The target is a DUF6924 domain-containing protein from Micromonosporaceae.

Target sequence: MDDGIWDQDSDASLVIRTDFSRSQEWEEIQVAIAEPQTKEGFTAFVAFVDDRAFENITPPQLVEMVPADSDHAVAFLVDEETLTHPDRPILVVNLDDEDDEDDEDEDDEDDDEQGQGPQYSATFRVVPSEMWSVQNNLTIANMDWEDFAENVDGDGIFRGFK

Starting binder sequence: RRLSKKERRRERMVEKILEVAKEKLSEDEYDKVVDVLYNPPDDPEERSRQYSSLYQFGLKEIMK

All structures and binding outcomes described here are computed predictions rather than experimental measurements.

## Step 1: R10H

Arg10, in the binder's first helix, rests against target Ala141 and hydrogen-bonds to its backbone. R10H is expected to help, and this design becomes the parent. Histidine keeps the packing but bonds to the backbone of target Ile140 instead, while binder Ser52 gains a bond to target Asn137. A compact hydrogen-bonding side chain may suit this stretch of exposed backbone.

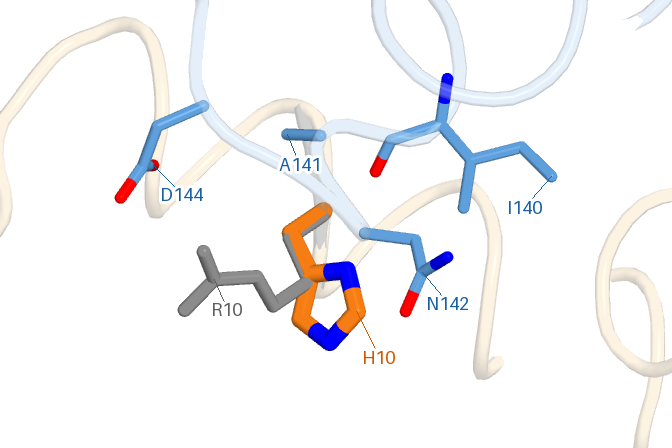
R10H beside target Ile140, Ala141 and Asn142, with the old side chain gray, the new one orange and target residues blue. In every panel, a dashed line is a polar contact in that particular model; a bond that most other predictions lack is treated as absent in the text.

## Step 2: M13K

Binder Met13, in the first helix, lies against target Asp11 and Ile140. M13K is expected to hurt, so the parent stays. Lysine still meets Ile140 and adds a salt bridge to target Asp11 and a hydrogen bond to target Ser10, but binder Lys5 loses its bond to the backbone of target Ala68. The new polar contacts may not repay the cost of placing a charge beside hydrophobic Ile140.

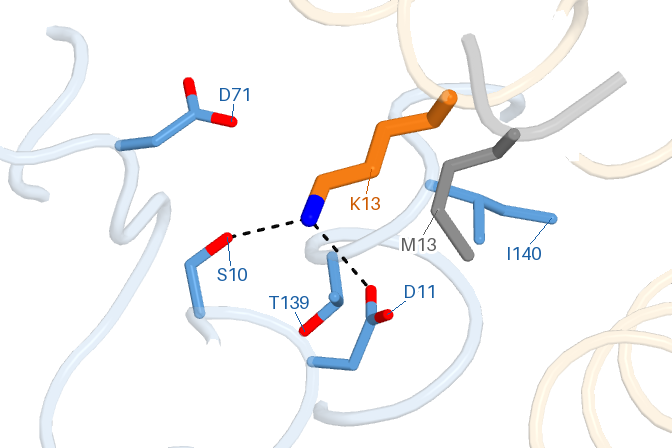
M13K with target Ser10, Asp11 and Ile140.

## Step 3: K6Q and Q56L

Binder Lys6 touches target Ala141 and forms a salt bridge with Asp144. Gln56, in the binder's third helix, packs against target Phe42 and hydrogen-bonds to Asn136 and the Thr43 backbone. Together, K6Q and Q56L are expected to hurt and are dropped. Both new residues only graze the target, and binder Lys5 and Ser52 each lose a hydrogen bond. Glutamine lacks lysine's charge and leucine cannot hydrogen-bond through its side chain, so either could be responsible.

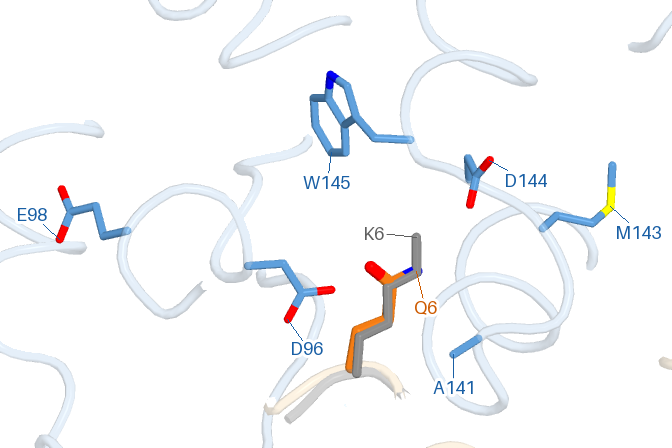
K6Q with target Asp96, Ala141, Met143 and Asp144.

## Step 4: R9H

From the binder's first helix, Arg9 packs against target Asp71 and Ala73, forms salt bridges with Asp71 and Asp96, and hydrogen-bonds to the backbone of Leu138 and Thr139. R9H is expected to hurt severely and is discarded. The binder can no longer be placed on the target with confidence. Shorter and mostly neutral, histidine probably cannot serve all these partners at once.

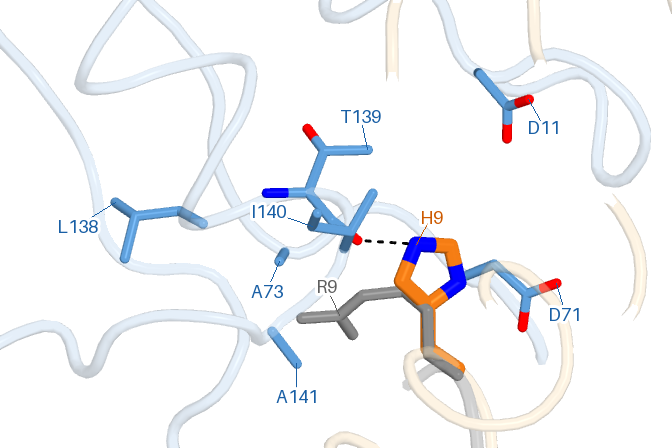
R9H with target Asp71, Ala73, Leu138 and Thr139.

## Step 5: R9A

R9A trims the same binder arginine, which links the target's two aspartates and backbone, to a methyl group. This is expected to hurt greatly, and the parent keeps Arg9. Alanine merely brushes target Asp71 and Thr139, suggesting that the site needs arginine's reach and charged tip.

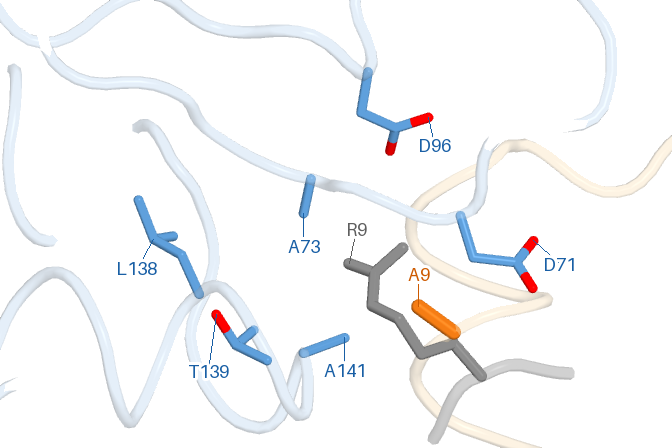
R9A with target Asp71, Asp96, Leu138 and Thr139.

## Step 6: H10V

Binder His10 contacts target Ala141 and bonds to the Ile140 backbone. The replacement H10V is expected to hurt and is not retained. Valine preserves the packing but loses the hydrogen bond. Since both arginine and histidine bond to the target backbone here, that interaction probably matters.

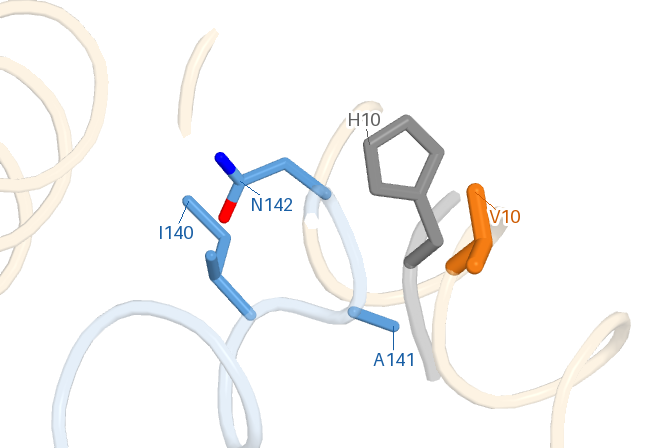
H10V with target Ile140, Ala141 and Asn142.

## Step 7: Y51R and Y55F

In the binder's third helix, Tyr51 lies on target Ile140 and Asn142. Binder Tyr55 covers target Phe45, Asn136, Thr139 and Ile140 and hydrogen-bonds to Gln135. Combining Y51R with Y55F is expected to hurt considerably, leaving the parent unchanged. Arg51 bonds to target Asn142, while Phe55 adds contact with target Asp11 but loses the Gln135 bond. Neither now packs against Ile140, a plausible shared cause.

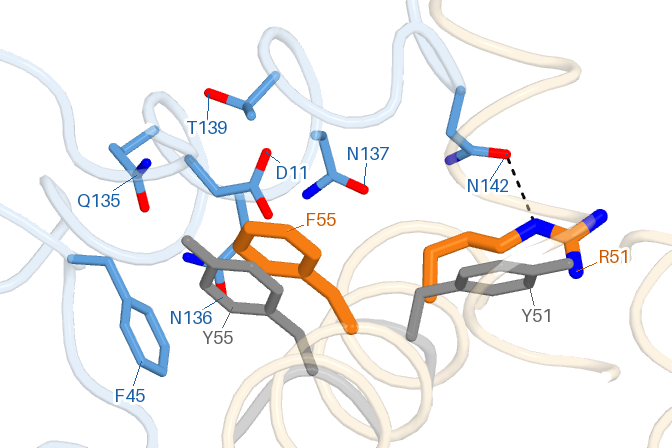
Y51R and Y55F with target Asp11, Phe45, Gln135 and Asn142.

## Step 8: Q56N and L59Q

Binder Gln56 touches target Phe42 and bonds to Asn136 and the Thr43 backbone. One turn along the helix, binder Leu59 meets target Asp11 and Phe45. Q56N with L59Q is expected to help greatly, giving a new parent.

The shorter Asn56 keeps both hydrogen bonds and adds packing against target Phe45, which Gln59 also touches. Binder Lys60 gains a bond to the backbone of target Gly41 and binder Lys5 settles against target Asp71, although binder Tyr55 loses its Gln135 bond. The helix may sit more snugly, but neither replacement can be credited alone.

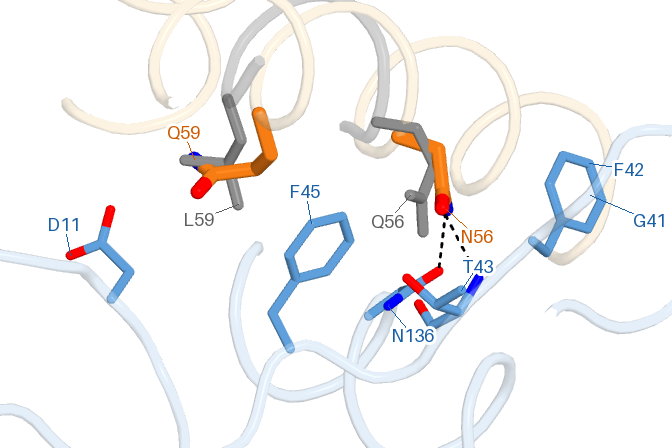
Q56N and L59Q with target Phe42, Thr43, Phe45 and Asn136.

## Step 9: S48A and Y51S

Binder Ser48 hydrogen-bonds to target Ser133 and Asn137 and touches Phe161, while binder Tyr51 covers target Ile140 and Asn142. S48A plus Y51S is expected to hurt badly, and both are set aside. Ala48 reaches target Met143 but gives up serine's side-chain bonds. Ser51 bonds to target Asn137 and Asn142 yet leaves Ile140, and binder Arg47 loses its hold on Asn142. Removing a well-placed hydroxyl and a broad ring may outweigh the gains.

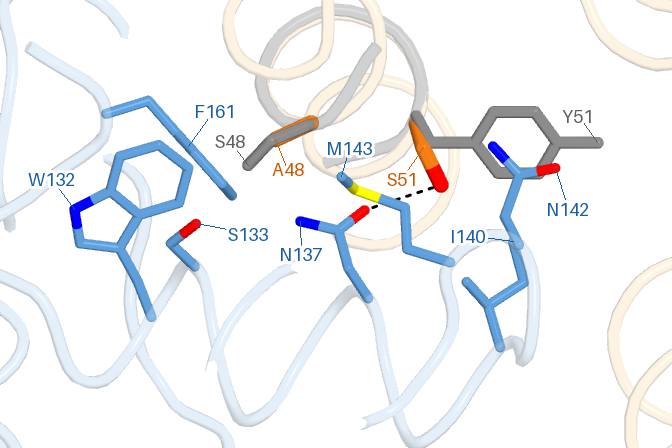
S48A and Y51S with target Ser133, Asn137, Ile140 and Asn142.

## Step 10: K6S and K60A

Binder Lys6 touches target Ala141 and pairs with Asp144, and binder Lys60 bonds to the backbone of target Gly41. When made together, K6S and K60A are expected to hurt substantially, so the parent stands. Ser6 hardly reaches the target, and Ala60 makes no lasting contact. Both interactions disappear, and losing two positive charges is probably also costly against so acidic a target.

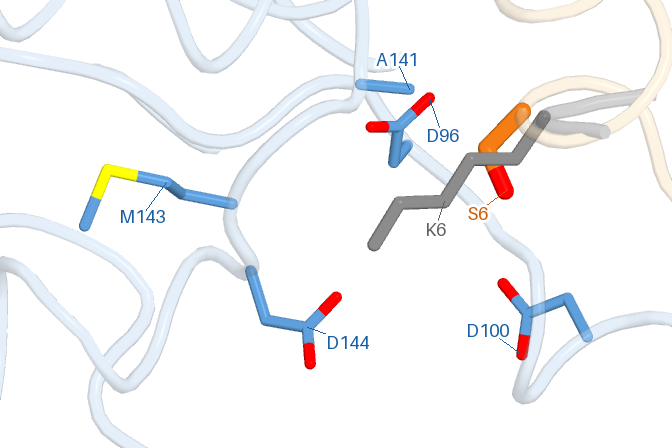
K6S with target Asp96, Ala141 and Asp144.

## Step 11: H10W and Y55S

Binder His10 bonds to the backbone of target Ile140, and binder Tyr55 lies against target Phe45 and Asn136. The pair H10W and Y55S is expected to hurt heavily and is rejected. Trp10 spreads over target Ile140, Ala141 and Asn142 without the backbone bond, while Ser55 scarcely meets tyrosine's former partners. Binder Arg9 also loses its salt bridge to target Asp71, and binder Arg47 leaves target Asn142. Extra bulk at one site apparently cannot offset these losses.

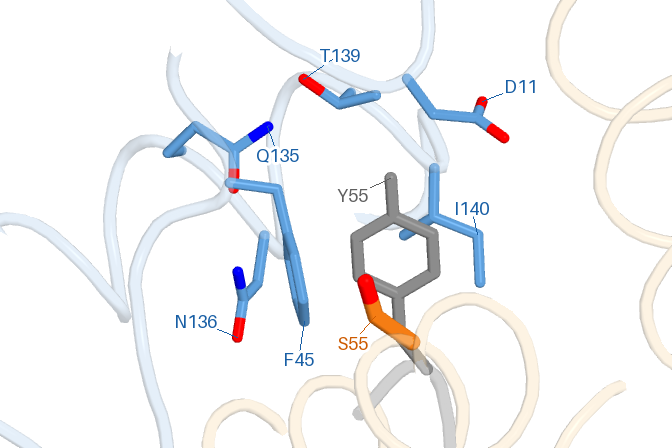
Y55S with target Phe45, Asn136 and Ile140.

## Step 12: M13L and P44L

Binder Met13 touches target Asp11 and Ile140. Pro44, near the start of the binder's third helix, touches target Phe161. M13L and P44L are jointly expected to help, and the design becomes the parent. Leu13 adds contact with target Thr139, Leu44 extends to target Met143 and Asp147, and binder Ser48 now meets Met143 too. Fuller coverage of nonpolar surface is the likely benefit, though each leucine's share is unknown.

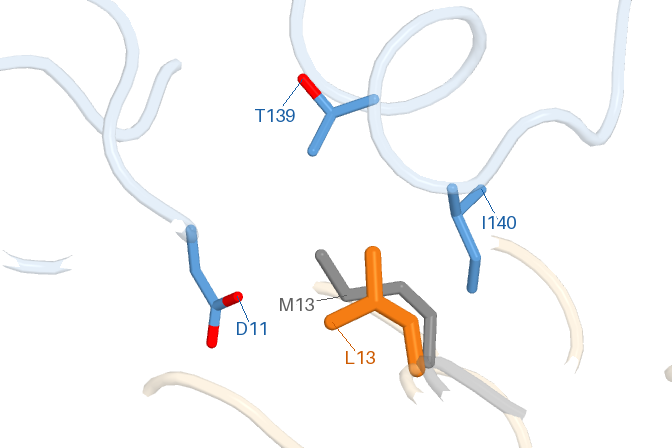
M13L with target Asp11, Thr139 and Ile140.

## Step 13: E7A and Y51L

Binder Glu7 sits near the like-charged target Glu101, and binder Tyr51 packs against target Ile140 and Asn142. E7A with Y51L is expected to hurt, so neither is carried forward. Ala7 removes the possible repulsion but makes no stable contact, and Leu51 retains only Asn142. As with arginine and serine at position 51, contact with Ile140 is lost, which points to a need for the ring, although each came with a second replacement.

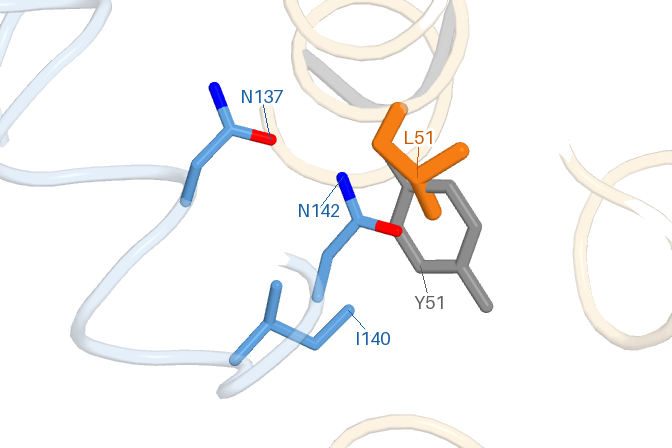
Y51L with target Asn137, Ile140 and Asn142.

## Step 14: R9A

R9A is now made in the current parent, where binder Arg9 still engages target Asp71, Asp96 and the backbone of Leu138 and Thr139. It is again expected to hurt greatly and is discarded. Alanine makes only a glancing contact with Thr139. The gains made elsewhere seem unable to substitute for this anchor.

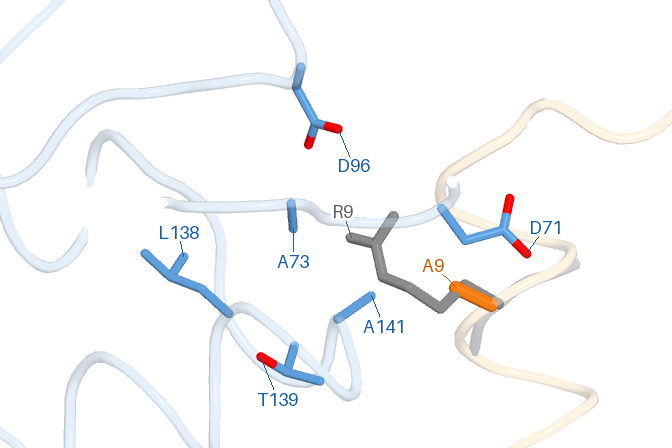
R9A with target Asp71, Ala73, Asp96 and Thr139.

## Step 15: R2I and L44I

Arg2, in the binder's opening loop, grazes target Asp102, while binder Leu44 contacts target Met143, Asp147 and Phe161. Introducing R2I and L44I is expected to hurt, and the parent is kept. Ile2 has no persistent partner. Ile44 keeps all of leucine's partners, though binder Arg47 slips off Met143. The contacts explain little here; lost positive charge or isoleucine's different branching could contribute.

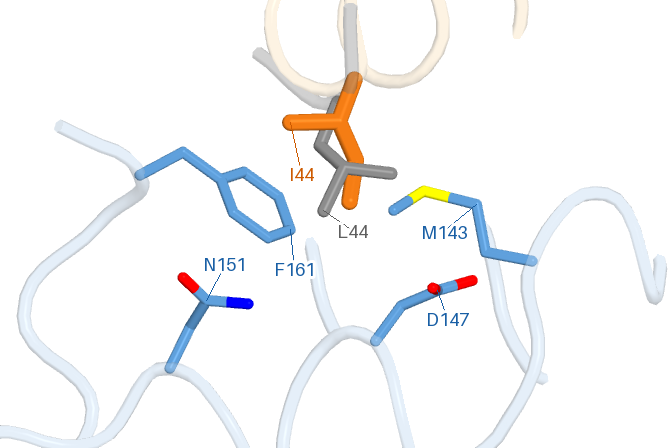
L44I with target Met143, Asp147 and Phe161.

## Step 16: I17F and R49W

Ile17, in the binder's first helix, only skims target Ile140, and binder Arg49 forms a salt bridge with target Glu40. I17F and R49W together are expected to hurt markedly and are not adopted. Phe17 packs against Ile140, Trp49 meets target Phe42 and hydrogen-bonds to Glu40, and binder Tyr55 gains contacts. However, the salt bridge is gone and binder Arg47 releases target Asn142. The larger rings may shift the binder at the expense of these polar interactions.

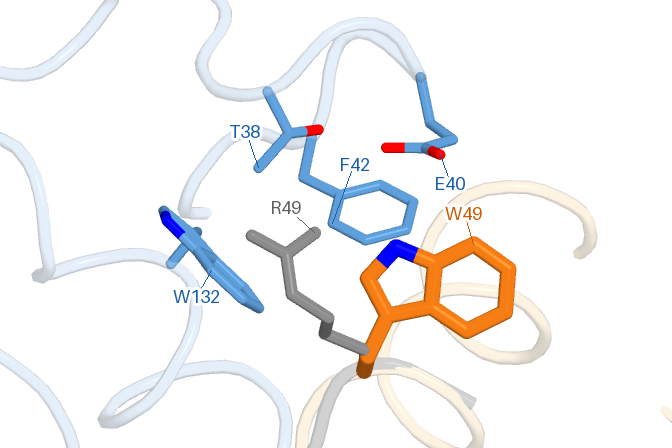
R49W with target Thr38, Glu40 and Phe42.

## Step 17: R9F and S53L

Binder Arg9 holds its network of salt bridges and backbone bonds, and binder Ser53 touches target Phe42. R9F combined with S53L is expected to hurt severely, so the parent remains. Phe9 packs against target Asp11, Asp71 and Thr139 with none of arginine's polar bonds, while Leu53 adds contact with target Glu40. Binder Lys6 also loses its salt bridge to target Asp144. Given the single replacements at position 9, losing arginine is the likelier cause.

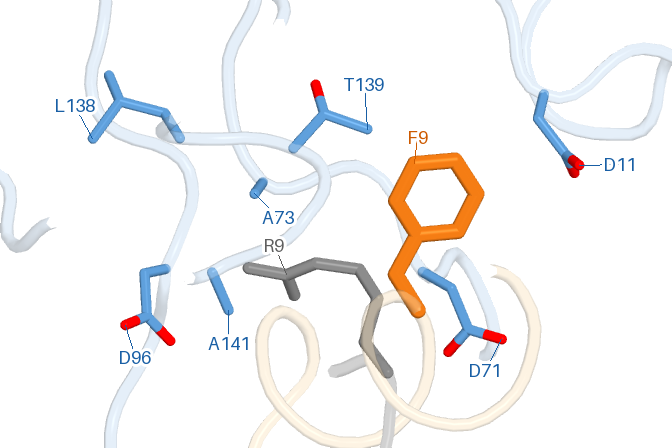
R9F with target Asp11, Asp71, Asp96 and Thr139.

## The resulting design

The best design is the parent from step 12, carrying R10H, M13L, P44L, Q56N and L59Q. It is predicted to bind far better than the starting design, with a confidently modelled interface.

Final binder sequence: RRLSKKERRHERLVEKILEVAKEKLSEDEYDKVVDVLYNPPDDLEERSRQYSSLYNFGQKEIMK

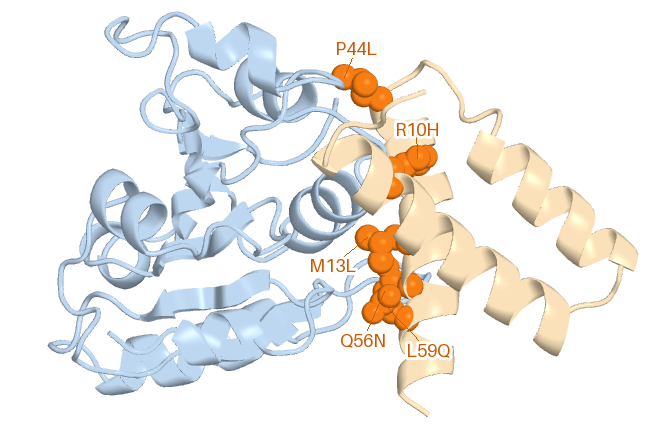
The final complex, with the target pale blue, the binder pale orange and side chains that differ from the start as orange spheres.

## What the predictions favor

In the binder's first helix, the predictions most clearly favor arginine at position 9, joining target Asp71 and Asp96 to the backbone of Leu138 and Thr139. Position 10 suits a compact hydrogen-bond donor such as histidine, and position 13 a nonpolar side chain beside target Ile140.

In the third helix, where the evidence comes from paired replacements, the predictions favor leucine at 44 against target Met143 and Phe161, and serine at 48 for target Ser133 and Asn137. They also favor tyrosines at 51 and 55 over target Ile140 and Phe45, with asparagine at 56 and glutamine at 59 combining hydrogen bonds with packing against Phe45.

Positive residues at binder positions 6, 49 and 60 appear worth keeping for target Asp144, Glu40 and the Gly41 backbone. The predictions disfavor replacing Arg9, putting lysine at 13, shrinking the tyrosines, and trading established salt bridges or hydrogen bonds for hydrophobic bulk.